Engineer: The target is a DUF1877 family protein from Bacillales, and the binder is an 87-residue minibinder.

Target sequence: MGMLGQYVMVDEDTLERMMEMDGSELMNTLEKLIEGGSEYYDIDKLWEELHLALTGVSASEPIEGDPLSEAVVVVHVFEVEEEDGFFACTEQDELEDIIAAMQQVDFDQLKTDGVAEELRAALKVEFAGLLDFYGKALAGGKHVIFSVA

Starting binder: MRLNRGPDDEGEGGITLAEALRRFLRRMFEEGPHSPRERRAHFRRRRIRRLRRRAARLQRQYAAETDEATRRTLAAMYADVMAALAQ

In silico complex, binder last:
């Protein structure tokens, strides 16, 4: 089965508490936030293909400082045991540059040779959905947590 | 507002996001497609919840979408999620 990516909005107080958590606690906190009504975006296994489409490189080689790489795998990592999962964050004040870069992308003109047309169309849907999600996070003054589990 | 370090930072500036992600992906590859992690009841319940949430989102996107090609894409994505849920 593929590794499922998920983005969740969190406020400042929650982010500060999360910095004290281990990976098990982080995952439980994210589920409780969603059950309590926090905004989230489930991108399924498509985050790896989206990273490749946007940046031209594998998600295993994320590009620090590249706002399109950061749009997918975000900016800062939580230091947890690697077997516990992957958890990372883009802070609220970093969203504007990422959104601006995403808004400059003409998805129909990306070089996606070798990608099936059906996958490319699905990636376009997820790109637009993620951009919308980031816009809401920026407007709401929220941080964004990315997790793969 | 700083997040460059984990809760128990031990001095050396910590691990980069790129290295952490690379290590995570390598571990998942080594465990294989039927890893014990994927079979645990807790993991299975979480996966089902994520798939159901995604299905619901795709339905809402379909209902709001006016472009016929995009509606077909959304329907195909929804069918894939429903197939995954049936497993």
């Amino acid at each position: 089965m593929g590794m499922l990516g998920q983005y969740v909005m969190v406020d400042e107080d929650t982010l500060e508490r999360m910095m004290e958590m281990d990976g098990s606690e982080l995952m439980n906190t994210l589920e409780k936030l969603i059950e309590g009504g926090s905004e989230y975006y489930d991108i399924d296994k498509l985050w790896e293909e989206l990273h490749l489409a946007l940046t031209g490189v594998s998600a295993s080689e994320p590009i620090e400082g590249d706002p399109l790489s950061e749009a997918v795998v975000v900016v800062h990592v939580f230091e947890v045991e690697e077997e516990d999962g992957f958890f990372a964050c883009t802070e609220q004040d970093e969203l504007e540059d990422i959104i601006a870069a995403m808004q400059q992308v003409d998805f129909d003109q990306l070089k996606t040779d070798g990608v099936a047309e059906e996958l490319r169309a699905a990636l376009k849907v997820e790109f637009a959905g993620l951009l919308d999600f980031y816009g809401k996070a920026l407007a709401g003054g929220k941080h964004v947590i990315f997790s793969v589990a | 507002m700083r997040l460059n370090r984990g809760p128990d930072d031990e001095g050396e500036g910590g691990i980069t996001l790129a290295e952490a992600l690379r290590r995570f992906l390598r571990r998942m590859f080594e465990e294989g497609p039927h890893s014990p992690r994927e079979r645990r009841a807790h993991f299975r319940r979480r996966r089902i919840r994520r798939l159901r949430r995604r299905a619901a989102r795709l339905q809402r996107q379909y209902a709001a979408e006016t472009d016929e090609a995009t509606r077909r894409t959304l329907a195909a994505m929804y069918a894939d999620v429903m197939a995954a849920l049936a497993q």

What is the site like?

Analyst: One part is largely hydrophobic: target Trp47, Pro62, Val73 and Phe86 meet the binder's first helix. Another is more polar, with target Glu31, Asp42, Asp44 and Glu126 facing arginines on the second helix. The third helix rests near target Val125. All structures and binding effects here are computed, and only experiments could confirm them.

Engineer: What do p.Leu3Phe, in the binder's opening loop, and p.Leu17Tyr, in its first helix, do together?

Analyst: They are predicted to be tolerated without a gain, so the starting design remains the parent, the best design so far. Phe3 keeps leucine's contacts with target Met19, His76 and Phe78 and adds Cys89. Tyr17 hydrogen-bonds to the target's Val73 backbone and reaches Ala88, but leaves Val74 and Val75. The gains and losses may cancel.

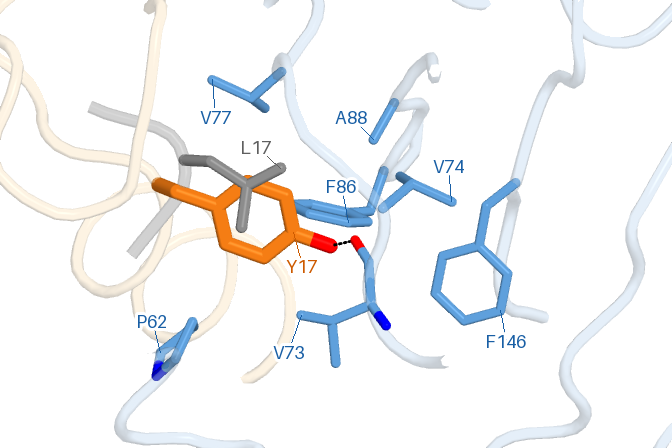
The binder's p.Leu17Tyr, with the old side chain gray, the new one orange, and target residues including Pro62, Val73 and Phe86 blue. Throughout, dashed lines are the polar contacts of just the one model drawn; a bond that most other predictions lack is treated as absent in the text.

Engineer: And p.Arg49Tyr, in the second helix?

Analyst: Predicted binding is about the same, and the parent stays. The salt bridge to target Glu31 goes, and tyrosine only grazes target Glu35. Binder Arg53 also pairs with that Glu31, which may soften the loss.

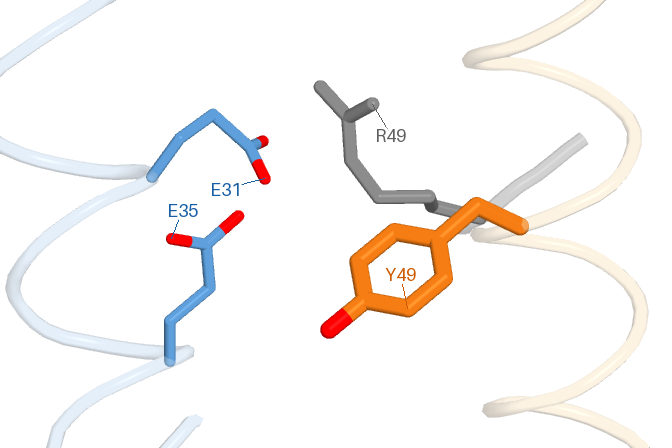
The p.Arg49Tyr substitution beside target Glu31 and Glu35.

Engineer: What about p.Met1Arg at the amino terminus with p.Arg54His in the second helix?

Analyst: This mutant is a better predicted binder and becomes the parent. Arg1 hardly reaches target Met19. His54 replaces salt bridges to target Asp44 and Glu126 with hydrogen bonds, while binder Arg47 gains contacts with target Gly2 and Leu4. The acidic patch apparently does not need a full positive charge at 54, though neither substitution can take sole credit.

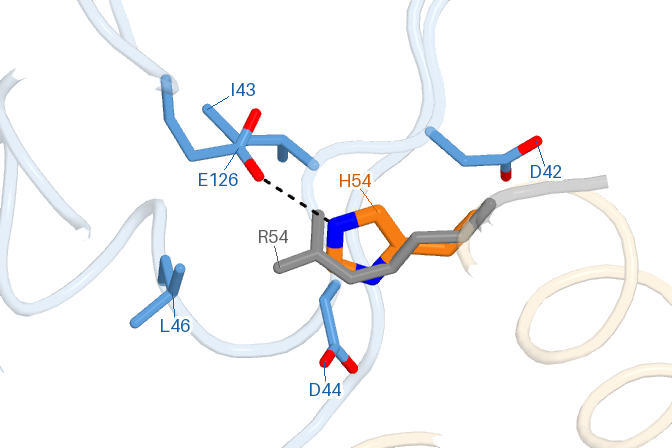
The p.Arg54His substitution near target Asp44 and Glu126.

Engineer: How does p.His54Tyr fare alone?

Analyst: It is predicted to be advantageous and is carried forward. Tyrosine gives up the hydrogen bond to target Asp44, keeps one to Glu126, and lies against Asp42, Ile43, Asp44 and Glu126. Covering more of this patch while still donating a hydrogen bond plausibly helps.

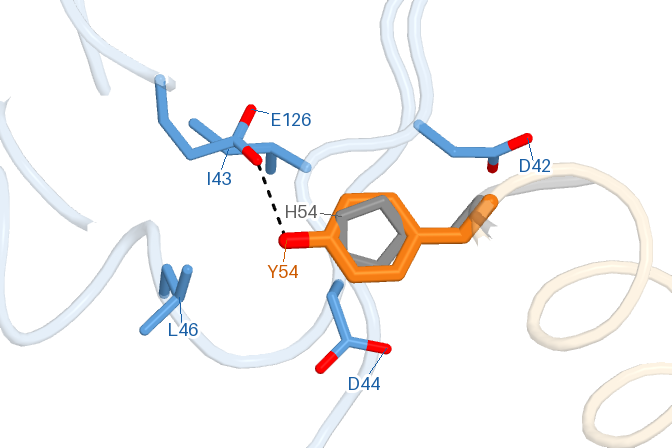
The p.His54Tyr substitution with target Asp42, Ile43, Asp44 and Glu126.

Engineer: Suppose p.Leu3Arg and p.Asn4Ser in the loop accompany p.Met28Phe and p.Glu30Arg in the first helix?

Analyst: That mutant is far less likely to bind, by the model, and is dropped. In the parent, Leu3 sits among target Met19, His76, Phe78 and Cys89, Asn4 forms a backbone hydrogen bond with target Val77, and Met28 touches target Met3. Binder Glu30 has no steady partner. A charge in Leu3's mostly nonpolar surroundings could be costly, but the mutant cannot be placed reliably, so the cause is unresolved.

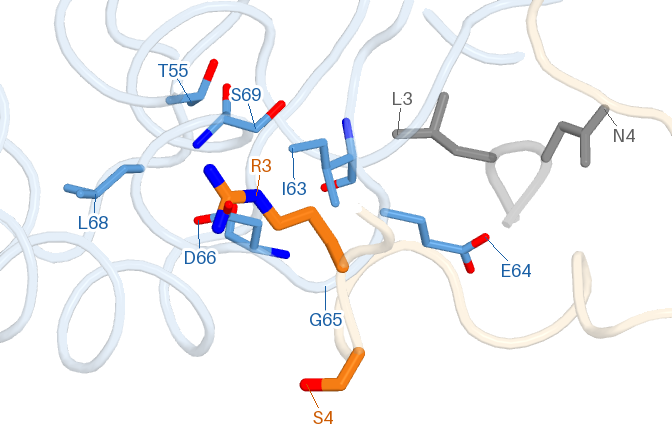
The p.Leu3Arg and p.Asn4Ser substitutions overlaid on the parent's pose, near target Ile63, Glu64 and Asp66.

Engineer: What follows from p.Ile15Tyr, just before the first helix, with p.Tyr54Asn?

Analyst: A far poorer predicted binder, so the parent stands. Tyr15 makes fuller contact than isoleucine with target Val77 and Glu79 and hydrogen-bonds to the Val80 backbone. Asn54, however, only brushes target Asp42 and Asp44 and loses Glu126. Asparagine may be too short to span the patch, although its effect is not isolated.

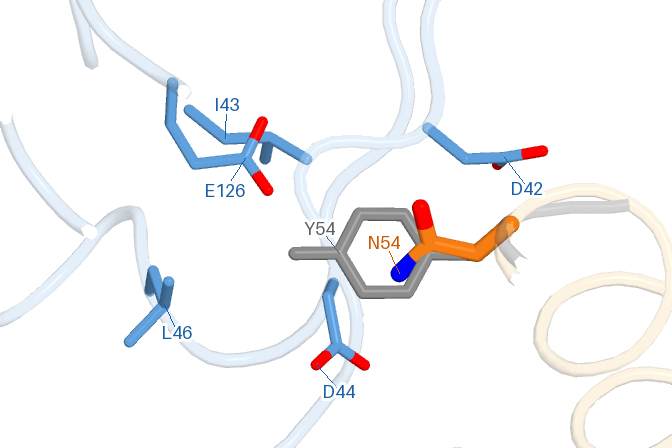
The p.Tyr54Asn substitution near target Asp42, Asp44 and Glu126.

Engineer: And p.Arg1His, p.Leu17Tyr, p.Arg22His and p.Tyr54Phe, spread over the terminus and two helices?

Analyst: Together they are predicted to be severely damaging, and none is kept. The parent's Arg1 and Arg22 make only glancing contacts, whereas Leu17 nestles against target Pro62, Val77 and Phe86. Phe54 lacks the hydroxyl for tyrosine's hydrogen bond to target Glu126. That may contribute, but with four substitutions and no trustworthy complex, it is conjecture.

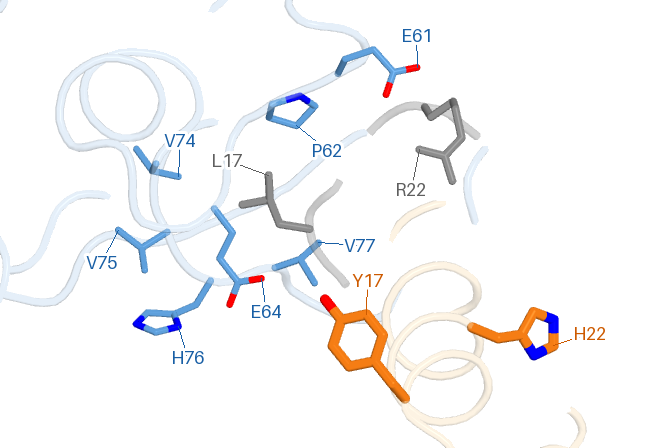
The p.Leu17Tyr and p.Arg22His substitutions superimposed on the parent's pose, with target Glu61, Pro62 and Val77.

Engineer: What about p.Arg46Ile with p.Tyr54His, both in the second helix?

Analyst: By the model, this mutant is more likely to bind, and it becomes the parent. Ile46 rests on target Met27, as arginine does, and His54 again hydrogen-bonds to target Asp44 and Glu126. Since histidine trails tyrosine in the direct comparison, the benefit may come from giving methionine a nonpolar neighbour, but Ile46 is not tested alone.

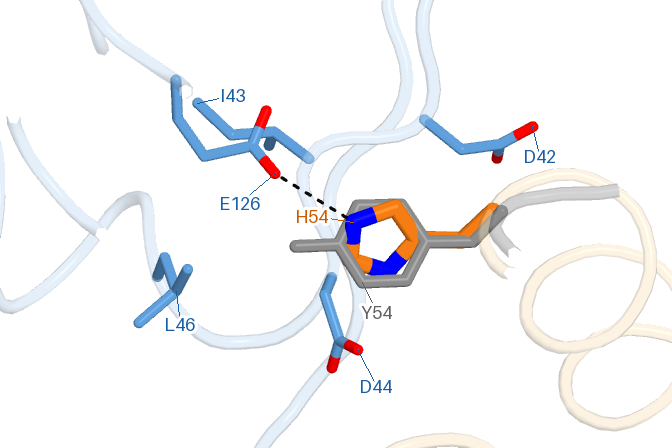
The p.Tyr54His substitution beside target Asp44 and Glu126.

Engineer: How do p.Arg27Leu in the first helix and p.Leu58Val in the second compare?

Analyst: They leave predicted binding essentially unchanged and are not adopted. Leu27 still lies against target Glu82 and Glu83 without arginine's salt bridges, and Val58 loses a faint contact with target Glu126. Those bridges may be worth little, as is common where water competes for the charges.

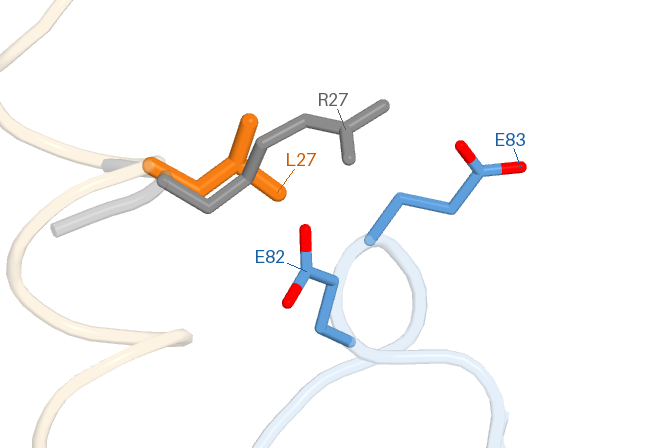
The p.Arg27Leu substitution with target Glu82 and Glu83.

Engineer: Take p.Arg1Met, p.Arg27Phe and p.His54Tyr, plus p.Ser35Leu in the loop after the first helix. What happens?

Analyst: The result is a better predicted binder, and all four enter the parent. Met1 touches target Met19, as arginine does. Phe27 lies on target Glu82 and Glu83 without salt bridges, and Leu35 just reaches that Glu83, where serine has no steady contact. Tyr54 regains its wider footprint, including target Asp42 and Ile43. That fits its earlier advantage, though the contributions cannot be separated here.

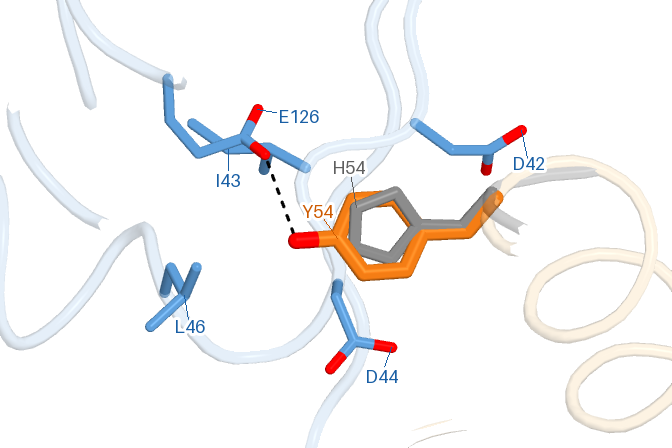
The p.His54Tyr substitution among target Asp42, Ile43, Asp44 and Glu126.

Engineer: And p.Leu35Ser with p.Arg50Val, p.Tyr54Asn and p.Arg57Leu along the second helix?

Analyst: This set is predicted to be highly damaging and is discarded. The parent's Arg50 hydrogen-bonds to target Leu4 and Ser147, its Tyr54 to target Glu126, and its Arg57 to target Tyr41 and Asp42, while Leu35 is peripheral. Shortening three side chains on one helical face probably disrupts this polar network, but there is no dependable pose to show which loss matters.

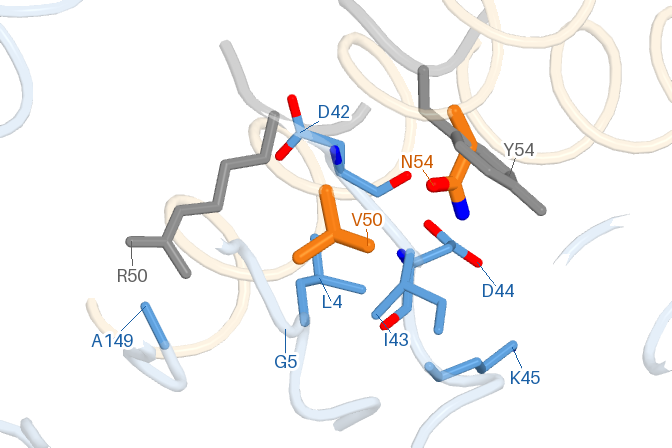
The p.Arg50Val and p.Tyr54Asn substitutions laid onto the parent's pose, near target Leu4, Asp42 and Asp44.

Engineer: What of p.Leu21Ile in the first helix with p.His42Leu in the second?

Analyst: The mutant is an equivalent predicted binder, so the parent is retained. Ile21 keeps target Val73 and Phe86 but loses Trp47, and binder position 42 gives up a marginal contact with target Met27. The hydrophobic patch seems to accept a differently branched side chain.

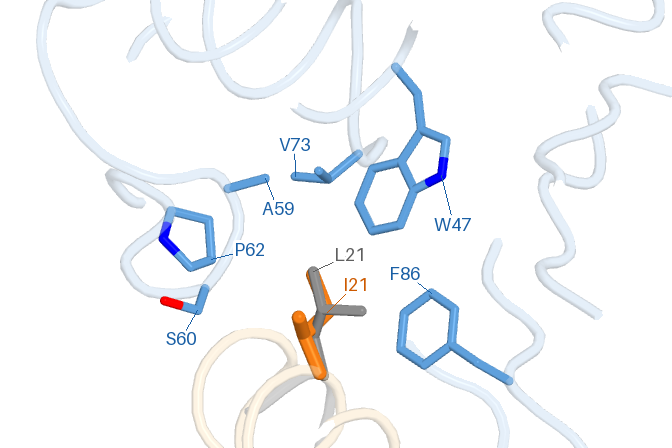
The p.Leu21Ile substitution near target Trp47, Val73 and Phe86.

Engineer: And p.Leu21His at the same position?

Analyst: It makes binding far less likely, by the model, and is rejected. Leucine sits against target Trp47, Val73 and Phe86, while the histidine mutant has no convincing placement. Here a single substitution is responsible, probably because burying a polar ring among these side chains costs hydrogen bonds to water.

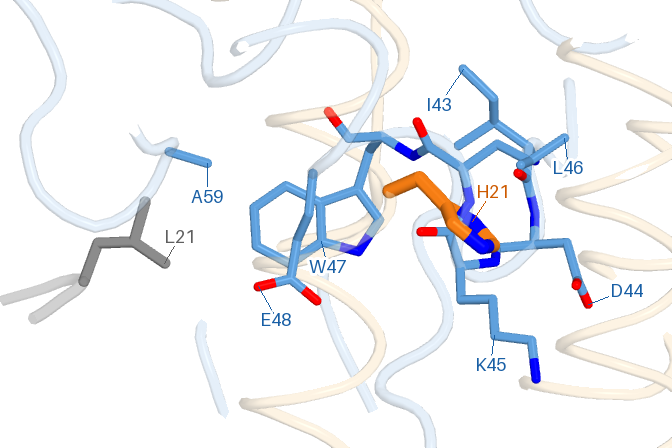
The p.Leu21His substitution overlaid on the parent's pose, with target Leu46, Trp47 and Glu48.

Engineer: What does p.Tyr54Gln do?

Analyst: It is predicted to be tolerated, with no advantage, so tyrosine stays. Glutamine loses target Ile43 but touches Asp42 and Asp44 and hydrogen-bonds to Asp44 and Glu126. An aromatic ring thus appears optional. Glutamine is one methylene longer than asparagine, which suggests that reach and a hydrogen-bond donor matter here.

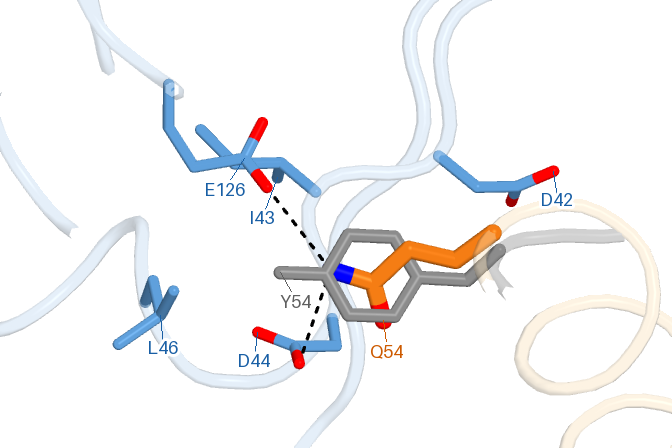
The p.Tyr54Gln substitution beside target Asp42, Asp44 and Glu126.

Engineer: How about p.Ile46Trp with p.Arg57Tyr, both in the second helix?

Analyst: That gives a poorer predicted binder, and neither is kept. Trp46 still touches target Met27. Tyr57 stays against target Tyr41 but loses arginine's hydrogen bonds and its salt bridge to target Glu126, and binder Tyr54 slips off target Ile43. Either bulky ring might disturb the fit of the helix, so the lost bonds need not be the cause.

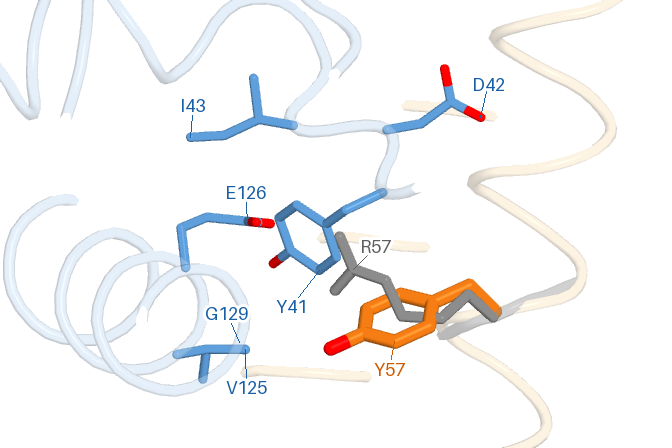
The p.Arg57Tyr substitution near target Tyr41, Asp42 and Glu126.

Engineer: And p.Gly6Ala in the opening loop with p.Arg57Gly?

Analyst: This mutant is about as likely to bind, by the model, and the parent is unchanged. Ala6 loses a slight touch on target His76, and Gly57 keeps none of arginine's interactions with target Tyr41, Asp42 and Glu126. The contacts do not explain why this costs so little. A well-connected side chain is not necessarily an essential one.

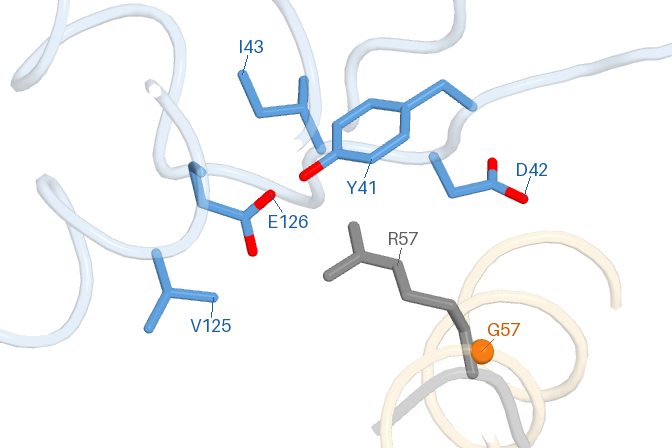
The p.Arg57Gly substitution with target Tyr41, Asp42 and Glu126.

Engineer: What about p.Met1Lys at the terminus?

Analyst: It is predicted to be neutral, and methionine remains. Lysine leaves target Met19 for Glu64 and His76 and forms a backbone hydrogen bond with target Val77. The terminus seems able to settle in different places to similar effect.

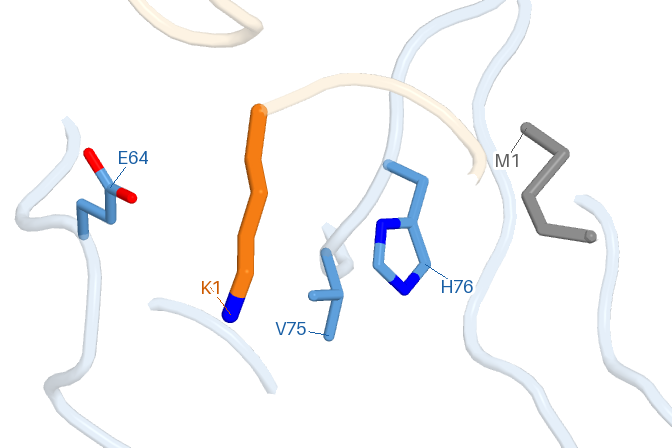
The p.Met1Lys substitution, with the parent laid onto the mutant's pose, near target Glu64, Val75 and His76.

Engineer: Which design is best overall?

Analyst: The current parent, a far better predicted binder than the start. It differs by p.Arg27Phe, p.Ser35Leu, p.Arg46Ile and p.Arg54Tyr.

Its sequence: MRLNRGPDDEGEGGITLAEALRRFLRFMFEEGPHLPRERRAHFRRIRIRRLRRYAARLQRQYAAETDEATRRTLAAMYADVMAALAQ

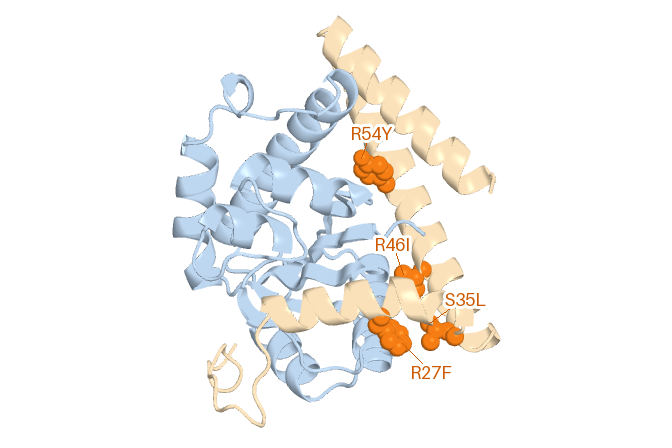
The whole final complex, with the target pale blue, the binder pale orange, and side chains that differ from the start as orange spheres.

Engineer: So what does this target want from a binder?

Analyst: The predictions favor a nonpolar face on the first helix, with binder Leu17, Leu21, Phe24 and Leu25 covering the patch around target Trp47, Pro62, Val73 and Phe86. Position 21 accepts leucine or isoleucine. On the second helix, they favor tyrosine or glutamine at 54, spanning target Asp42 and Asp44 while hydrogen-bonding to Glu126. Ile46 against target Met27 and Phe27 against target Glu82 and Glu83 belong to favorable combinations, and Arg50 is prudent to keep, though none of these is tested alone.

Salt bridges from binder positions 27, 49 and 57 appear dispensable, so matching every target carboxylate with arginine seems unnecessary. The clearest thing to avoid is histidine at binder position 21. With less certainty, because they occur in combinations, the predictions also disfavor a charge at 3, asparagine or phenylalanine at 54, and bulky rings at 46 and 57 together.